The target is small ribosomal subunit protein bS6 from Clostridia.

Target sequence: MNKYELAMILSPVLDEEGRVEEVAKIQATLERFGAKIEKVDDWGKRKLAYEIKKVNEGFYSFTAFEAPADAPAEIESRMRIMENVLRYLIIRKEA

Starting nanobody (VHH), numbered sequentially along the chain: QVQLVESGGGLVQPGRSLRLSCAASGYTISTNTIAWYRQAPGKQRELVASITISGFQAYADSVKGRFTISRDNGKNTVYLQMNSLKPEDTAVYYCNVILEDYWGQGTQVTVSS

This is the structural model for those sequences.
Amino acid sequence: MNKYELAMILSPVLDEEGRVEEVAKIQATLERFGAKIEKVDDWGKRKLAYEIKKVNEGFYSFTAFEAPADAPAEIESRMRIMENVLRYLIIRKEA
Amino acid sequence: QVQLVESGGGLVQPGRSLRLSCAASGYTISTNTIAWYRQAPGKQRELVASITISGFQAYADSVKGRFTISRDNGKNTVYLQMNSLKPEDTAVYYCNVILEDYWGQGTQVTVSS
Repeated sequence: MNKYELAMILSPVLDEEGRVEEVAKIQATLERFGAKIEKVDDWGKRKLAYEIKKVNEGFYSFTAFEAPADAPAEIESRMRIMENVLRYLIIRKEA
Repeated sequence: QVQLVESGGGLVQPGRSLRLSCAASGYTISTNTIAWYRQAPGKQRELVASITISGFQAYADSVKGRFTISRDNGKNTVYLQMNSLKPEDTAVYYCNVILEDYWGQGTQVTVSS
């Protein structure tokens, strides 16, 4: 089990209920691949440094989790095809 | 065979409380995120609350502070405590296993004076 952080930006076109649902689906995806979620930090809507997919703002969220070493690749393959995820990055954290 | 059965709905006056239950069989609810959705006539179904395997809870803004989701893994049941009910909460409420697309039949909640 390694420690990771998922940083992600969600589409600003989501209303509050859509954003909550998208986060719930992502959390369920993490746990399906063996993640233990430790902390979720939602920063709300922020301006982007540059335009992504014709928008210049998005919802920022950070999730700290522990998972098996093969989980990040599986999680990224699922997140890559999620239309409402503008950007994501999984970083391994120092033990 | 997966079955989700919602119960606890009814007709209540504004300001009152109801507790919904979702009893599962053929599926262990501790293995995925469980959510409550609602659908009012003529509207799209919307997420109301969710609870993850780790116990993190999320709520739609319209129900924050009034509704509480909980899970009893020993009884394989998820609950939705609904306080301070408003006419706008009138809908059929469904429980759902996210990512598995398992849905119950729904239970009607009507809030009317």

All structures and binding outcomes described here are computed predictions, not measurements.

Design 1 introduces Leu99Val+Glu100Trp into the binder's CDR3, and the model output is impaired binding relative to the starting nanobody. The mutations shorten an aliphatic side chain and replace an acid with a large aromatic ring. Neither molecule can be placed reliably on the target, so contacts offer no explanation. The starting sequence remains the working design.

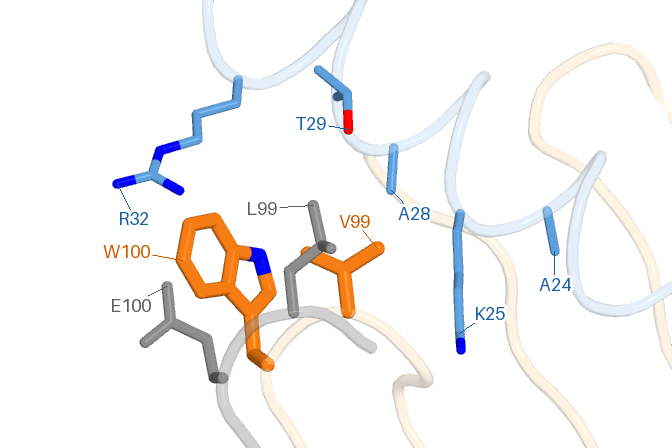
Leu99Val+Glu100Trp with target Lys25, Ala28, Thr29 and Arg32, showing old side chains in gray, new ones in orange and target residues in blue. Dashes in these pictures mark polar contacts in a single prediction; the text counts only contacts that most of the models share.

With Phe56Val+Ala58Leu in place in design 2, predicted binding rises sharply. The previously uncertain complex now has a defined arrangement: in the binder's CDR2, Val56 rests against target Ile37 on a strand, and Leu58 lies against Val20, Val23 and Ala24 on a target helix. Medium-sized aliphatic side chains plausibly suit this nonpolar patch by shielding it from water without crowding it, although their separate contributions are unknown. Both mutations enter the working design.

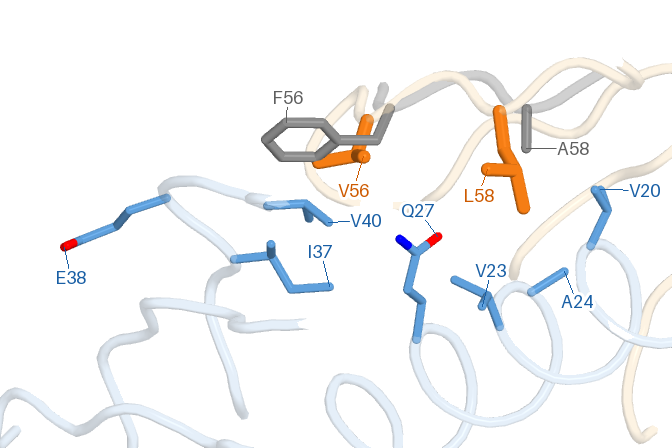
Phe56Val+Ala58Leu with target Val20, Val23, Ala24 and Ile37.

Design 3, Leu99Ile+Glu100Asp, appears lower in predicted affinity than the working design. Binder Leu99 contacts target Ala28 and Thr29, whereas Ile99 contacts Ala28 and Arg32. Neither acid at binder position 100 engages the target consistently. Elsewhere, binder Thr52 gains packing against target Glu31, and binder Ile98 against target Ala24. Branching closer to the backbone may make isoleucine a poorer fit beside target Thr29, but the paired mutation leaves this uncertain. The pair is set aside.

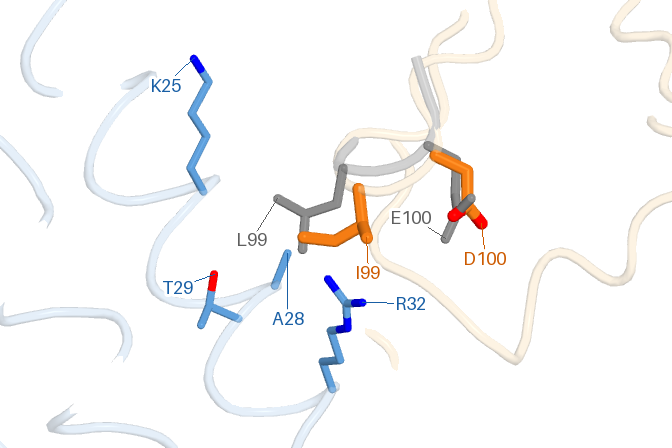
Leu99Ile+Glu100Asp with target Lys25, Ala28, Thr29 and Arg32.

Design 4, Leu99Val alone, shows a large loss in computed affinity for the target. Like isoleucine, valine keeps the contact with target Ala28 and exchanges Thr29 for Arg32, while binder Ile98 again reaches target Ala24. The shared pattern suggests that leucine, which branches farther from the backbone, fits this stretch of helix better than either β-branched residue. Leu99 is retained.

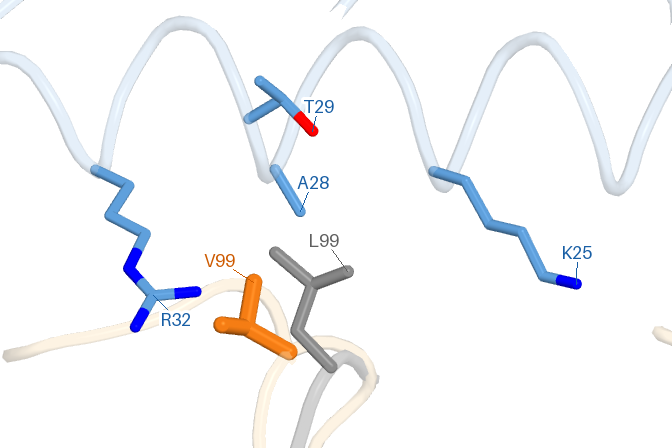
Leu99Val with target Lys25, Ala28, Thr29 and Arg32.

Design 5 carries Ile53Gly+Glu100Asp, which, per the model, enhances recognition of the target. Binder position 53 gives up its packing against target Glu31 but keeps its backbone hydrogen bond to that residue. Binder Asp100 forms a salt bridge with target Arg32, where Glu100 had no lasting partner. The bonding around target Glu31 also shifts: hydrogen bonds from binder Thr52 and Ser54 give way to bonds from the backbone and side chain of binder Thr33. Binder Ile98 additionally meets target Ala24.

Removing the isoleucine bulk may let CDR1 settle against the helix. The salt bridge may help too, although its absence in design 3 suggests that it depends on the surrounding residues. Neither mutation can be credited alone, and both are carried forward.

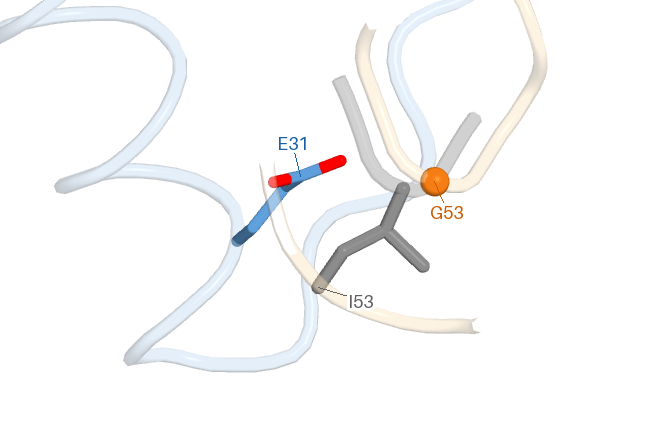
Ile53Gly with target Glu31.

For design 6, Tyr27Lys+Thr33Lys in CDR1, the model output is severely impaired binding. In the working design, binder Tyr27 only grazes target Arg32, whereas binder Thr33 sits against target Ala28 and hydrogen-bonds to Glu31. The variant has no dependable placement. Lysine might seem a natural partner for glutamate, but at position 33 it removes the hydroxyl and may be too long for the space. An effect of Tyr27Lys cannot be excluded, and neither mutation is kept.

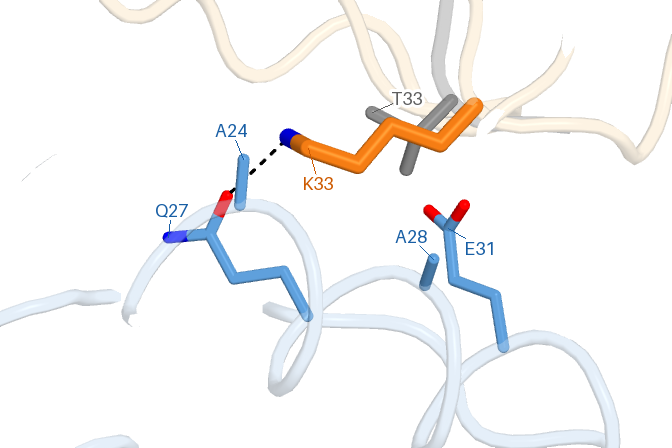
Thr33Lys with target Ala24, Gln27, Ala28 and Glu31.

With Thr33Pro+Val97Trp in place in design 7, predicted binding falls steeply, and no clear binding mode emerges. Proline has neither the backbone NH nor the hydroxyl that binder Thr33 can offer target Glu31. In CDR3, Val97 makes only marginal contact with target Arg32, and tryptophan adds considerable bulk there. Either change could account for the loss, and the working design stands.

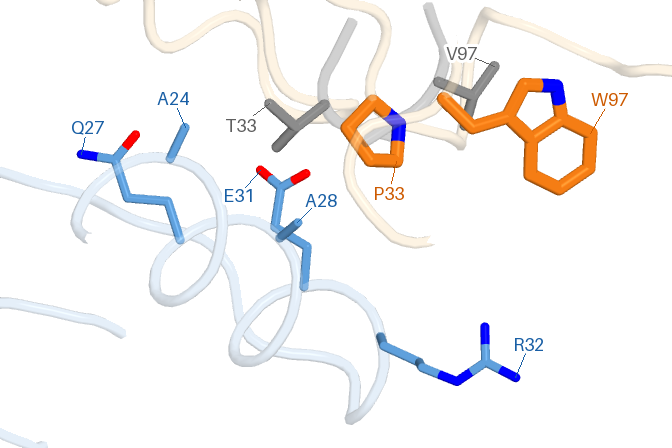
Thr33Pro+Val97Trp with target Ala28, Glu31 and Arg32.

The predicted affinity of design 8, Asn32Leu, appears lower than that of the working design. Asn32 in the binder's CDR1 lightly brushes target Glu31 and Arg32, and leucine keeps only the faint contact with Glu31. Packing is also lost between binder Tyr37 and target Glu21, and between binder Leu99 and target Thr29. A nonpolar side chain at this charged edge may alter how the whole nanobody sits. The mutation is not adopted.

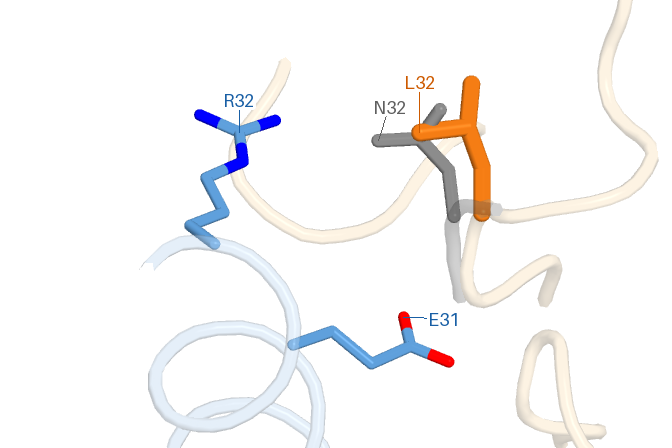
Asn32Leu with target Glu31 and Arg32.

Design 9, Thr31Ile+Ser50Asp, shows a large loss in computed affinity, with no trustworthy orientation on the target. Both original binder residues are peripheral: Thr31 in CDR1 just reaches target Glu31, and Ser50 in CDR2 skims target Ala24 and Gln27. Partly burying a charged aspartate against that uncharged surface could be costly, but the contacts do not establish a cause. Both mutations are dropped.

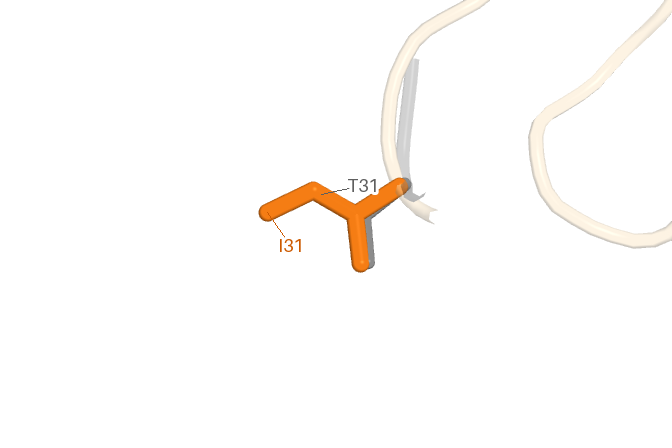
Thr31Ile, with the variant superimposed on the earlier design's pose and no target residue near enough to be drawn.

Design 10 carries Asn32Ile+Thr33Leu, which, per the model, impairs recognition of the target. Binder Ile32 loses the glancing contact with target Arg32, as leucine does at that position. Binder Leu33 preserves the packing against target Ala28 and the backbone hydrogen bond to Glu31, and also touches Gln27, but its side chain cannot hydrogen-bond. The added packing apparently fails to offset the removal of polar groups at one or both positions. The working design is unchanged.

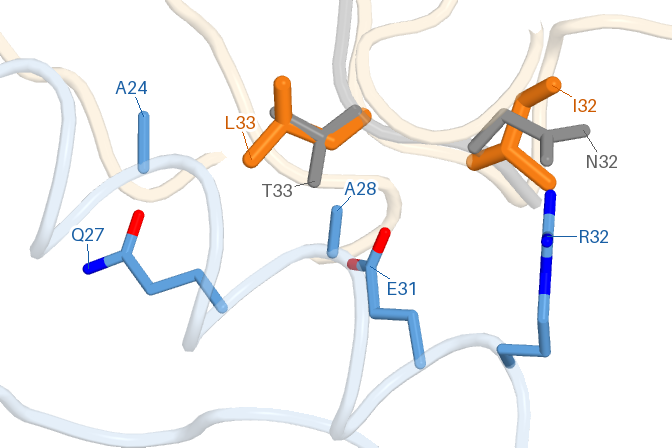
Asn32Ile+Thr33Leu with target Gln27, Ala28, Glu31 and Arg32.

For design 11, Thr33Arg, the model output is greatly impaired binding. Where threonine fits against target Ala28 and bonds to Glu31, arginine leaves the complex without a reliable geometry. This single mutation isolates the sensitivity of binder position 33. The likely reason is that the site lies too close to the helix for a long side chain, even one whose charge complements target Glu31. Thr33 stays.

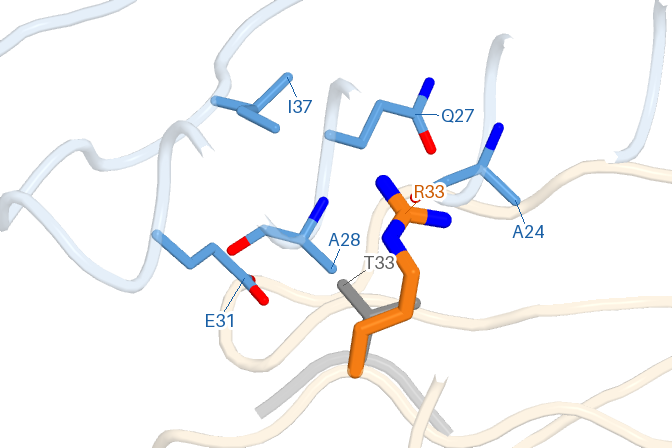
Thr33Arg, superimposed on the earlier design's pose, with target Ala24, Gln27, Ala28, Glu31 and Ile37.

With Ser54Trp in place in design 12, predicted binding falls. Ser54 in the binder's CDR2 hydrogen-bonds to the backbone of target Ile37. Tryptophan instead lies against target Glu31 and Lys36 and bonds to Glu31 through its own backbone. Binder Thr52 leaves target Gln27 to pack and bond with Glu31, while binder Thr33 loses its hydrogen bonds to that glutamate. The large ring seems to displace polar interactions worth more than those it brings, and Ser54 is retained.

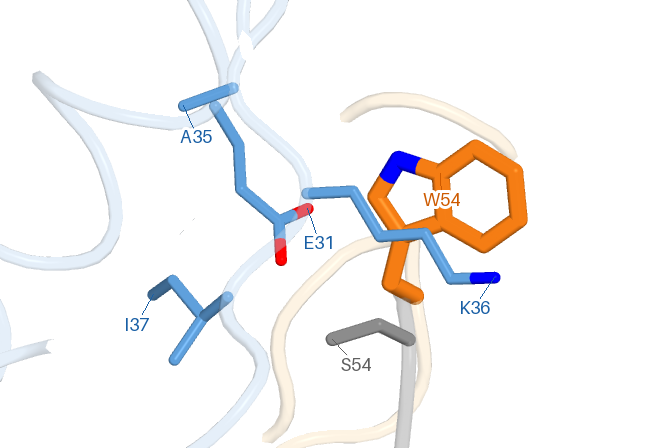
Ser54Trp with target Glu31, Ala35, Lys36 and Ile37.

Design 13, Ile98Leu, seemingly has about the same predicted affinity as the working design. Ile98 in CDR3 covers target Ala24, Lys25 and Ala28. Leucine packs only against Ala24 but adds a backbone hydrogen bond to target Arg32, while a backbone bond between binder Asp61 and target Glu16 disappears. These gains and losses may roughly cancel. The working design keeps Ile98.

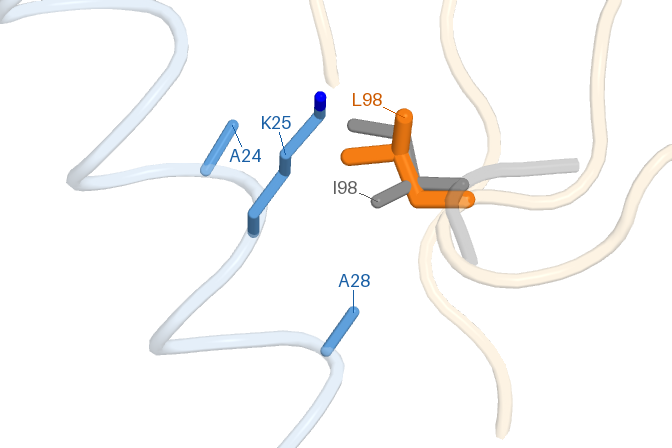
Ile98Leu with target Ala24, Lys25 and Ala28.

Design 14, Asn32His, shows a gain in computed affinity for the target. Direct contacts explain little, since the binder's asparagine grazes target Glu31 and Arg32 and the histidine grazes only Glu31. However, the backbone of binder Leu99 acquires a hydrogen bond to target Arg32. The polar ring may help position CDR3 or the arginine in a way that leucine and isoleucine do not. His32 joins the working design.

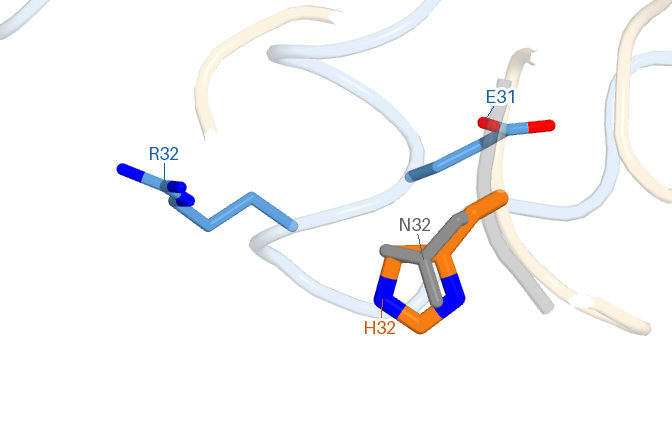
Asn32His with target Glu31 and Arg32.

Design 15 carries Gly53Ser+Ile98Val, which, per the model, probably leaves recognition of the target essentially unchanged. Binder Ser53 keeps the backbone hydrogen bond to target Glu31 and also bonds to it through its hydroxyl. The shorter binder Val98 still contacts target Lys25 and Ala28 but no longer reaches Ala24. The mutations may each be neutral or may offset one another, and neither is carried forward.

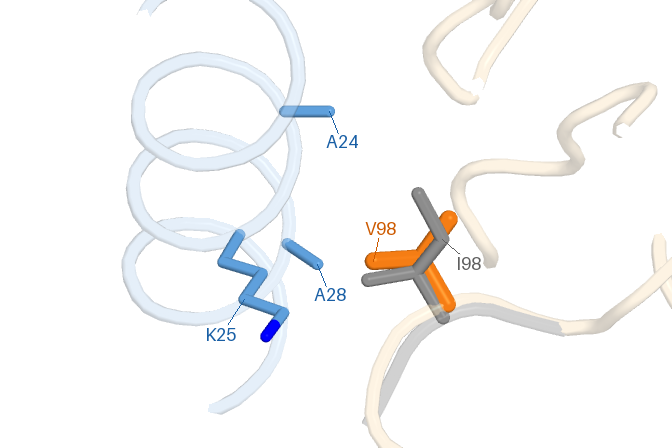
Ile98Val with target Ala24, Lys25 and Ala28.

For design 16, Thr31Lys+Thr33Ile, the model output is strongly impaired binding, with no well-defined complex. Binder Thr31 has only a slight contact with target Glu31 to lose. At binder position 33, isoleucine preserves threonine's β-branching but adds bulk beside target Ala28 and lacks the hydroxyl that bonds to Glu31. This is consistent with the other replacements of Thr33, although the lysine may contribute. The pair is discarded.

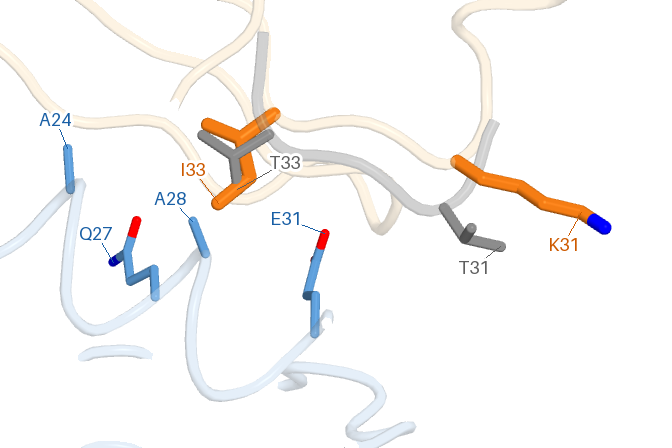
Thr31Lys+Thr33Ile with target Ala24, Gln27, Ala28 and Glu31.

With Leu58Tyr in place in design 17, predicted binding falls markedly. The tyrosine keeps leucine's contacts with target Val20 and Val23, loses Ala24, and extends to pack and hydrogen-bond with target Asp42. Binder Thr52 and Val56 gain contacts with target Ile37 and Glu38, respectively, but binder Ser54 parts from target Lys36, and binder Leu99 loses its backbone bond to target Arg32. The longer aromatic side chain may shift the nanobody out of a snug fit that the new contacts cannot replace. Leu58 is kept.

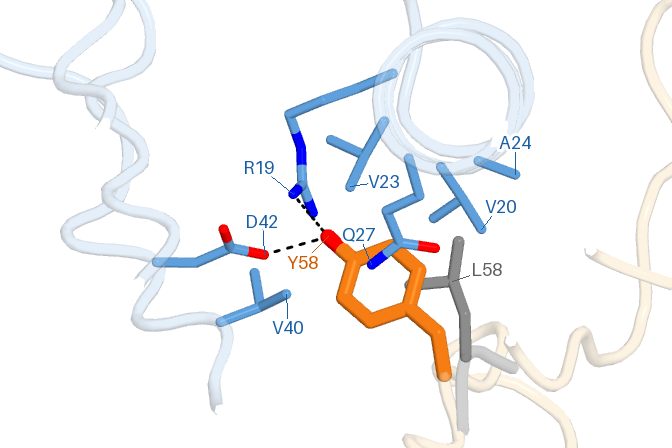
Leu58Tyr with target Val20, Val23, Ala24 and Asp42.

The best design overall is design 14, which carries Asn32His+Ile53Gly+Phe56Val+Ala58Leu+Glu100Asp. It is predicted to bind far better than the starting nanobody, and its interface is modelled with confidence.

Final sequence: QVQLVESGGGLVQPGRSLRLSCAASGYTISTHTIAWYRQAPGKQRELVASITGSGVQLYADSVKGRFTISRDNGKNTVYLQMNSLKPEDTAVYYCNVILDDYWGQGTQVTVSS

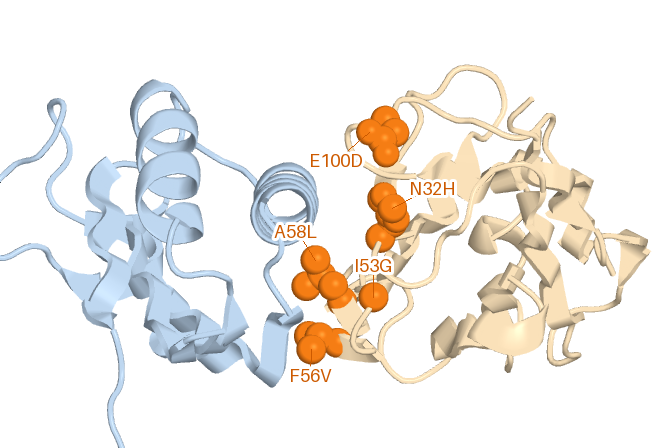
The final complex, with the target in pale blue, the binder in pale orange and side chains that differ from the start as orange spheres.

The predictions favor a binder that covers the target helix and its neighboring strand with aliphatic side chains of closely matched size. Binder Val56 meets target Ile37, binder Leu58 covers target Val20, Val23 and Ala24, and binder Leu99 lies against target Ala28, Thr29 and Arg32. Binder Ile98, over target Ala24, Lys25 and Ala28, is more tolerant, accepting leucine or, alongside Gly53Ser, valine. Framework Tyr37 and Leu47 extend the interface to target Glu21. Framework Glu46 and Asp61 sit near like charges on target Glu17 and Glu16, with untested consequences.

Around target Glu31 and Arg32, the predictions favor compact residues that allow close polar contacts. Binder Thr33 and the backbone of Gly53 hydrogen-bond to the glutamate, binder Asp100 pairs with the arginine, and binder Ser54 bonds to the backbone of target Ile37. Histidine is preferred at binder position 32, apparently through an indirect effect. The predictions argue against replacing binder Thr33, even with a complementary charge, and against aliphatic residues at position 32, β-branched residues at 99, tryptophan at 54 and tyrosine at 58. Extra contacts from a larger side chain are not expected to help when they disturb the existing packing and hydrogen bonds.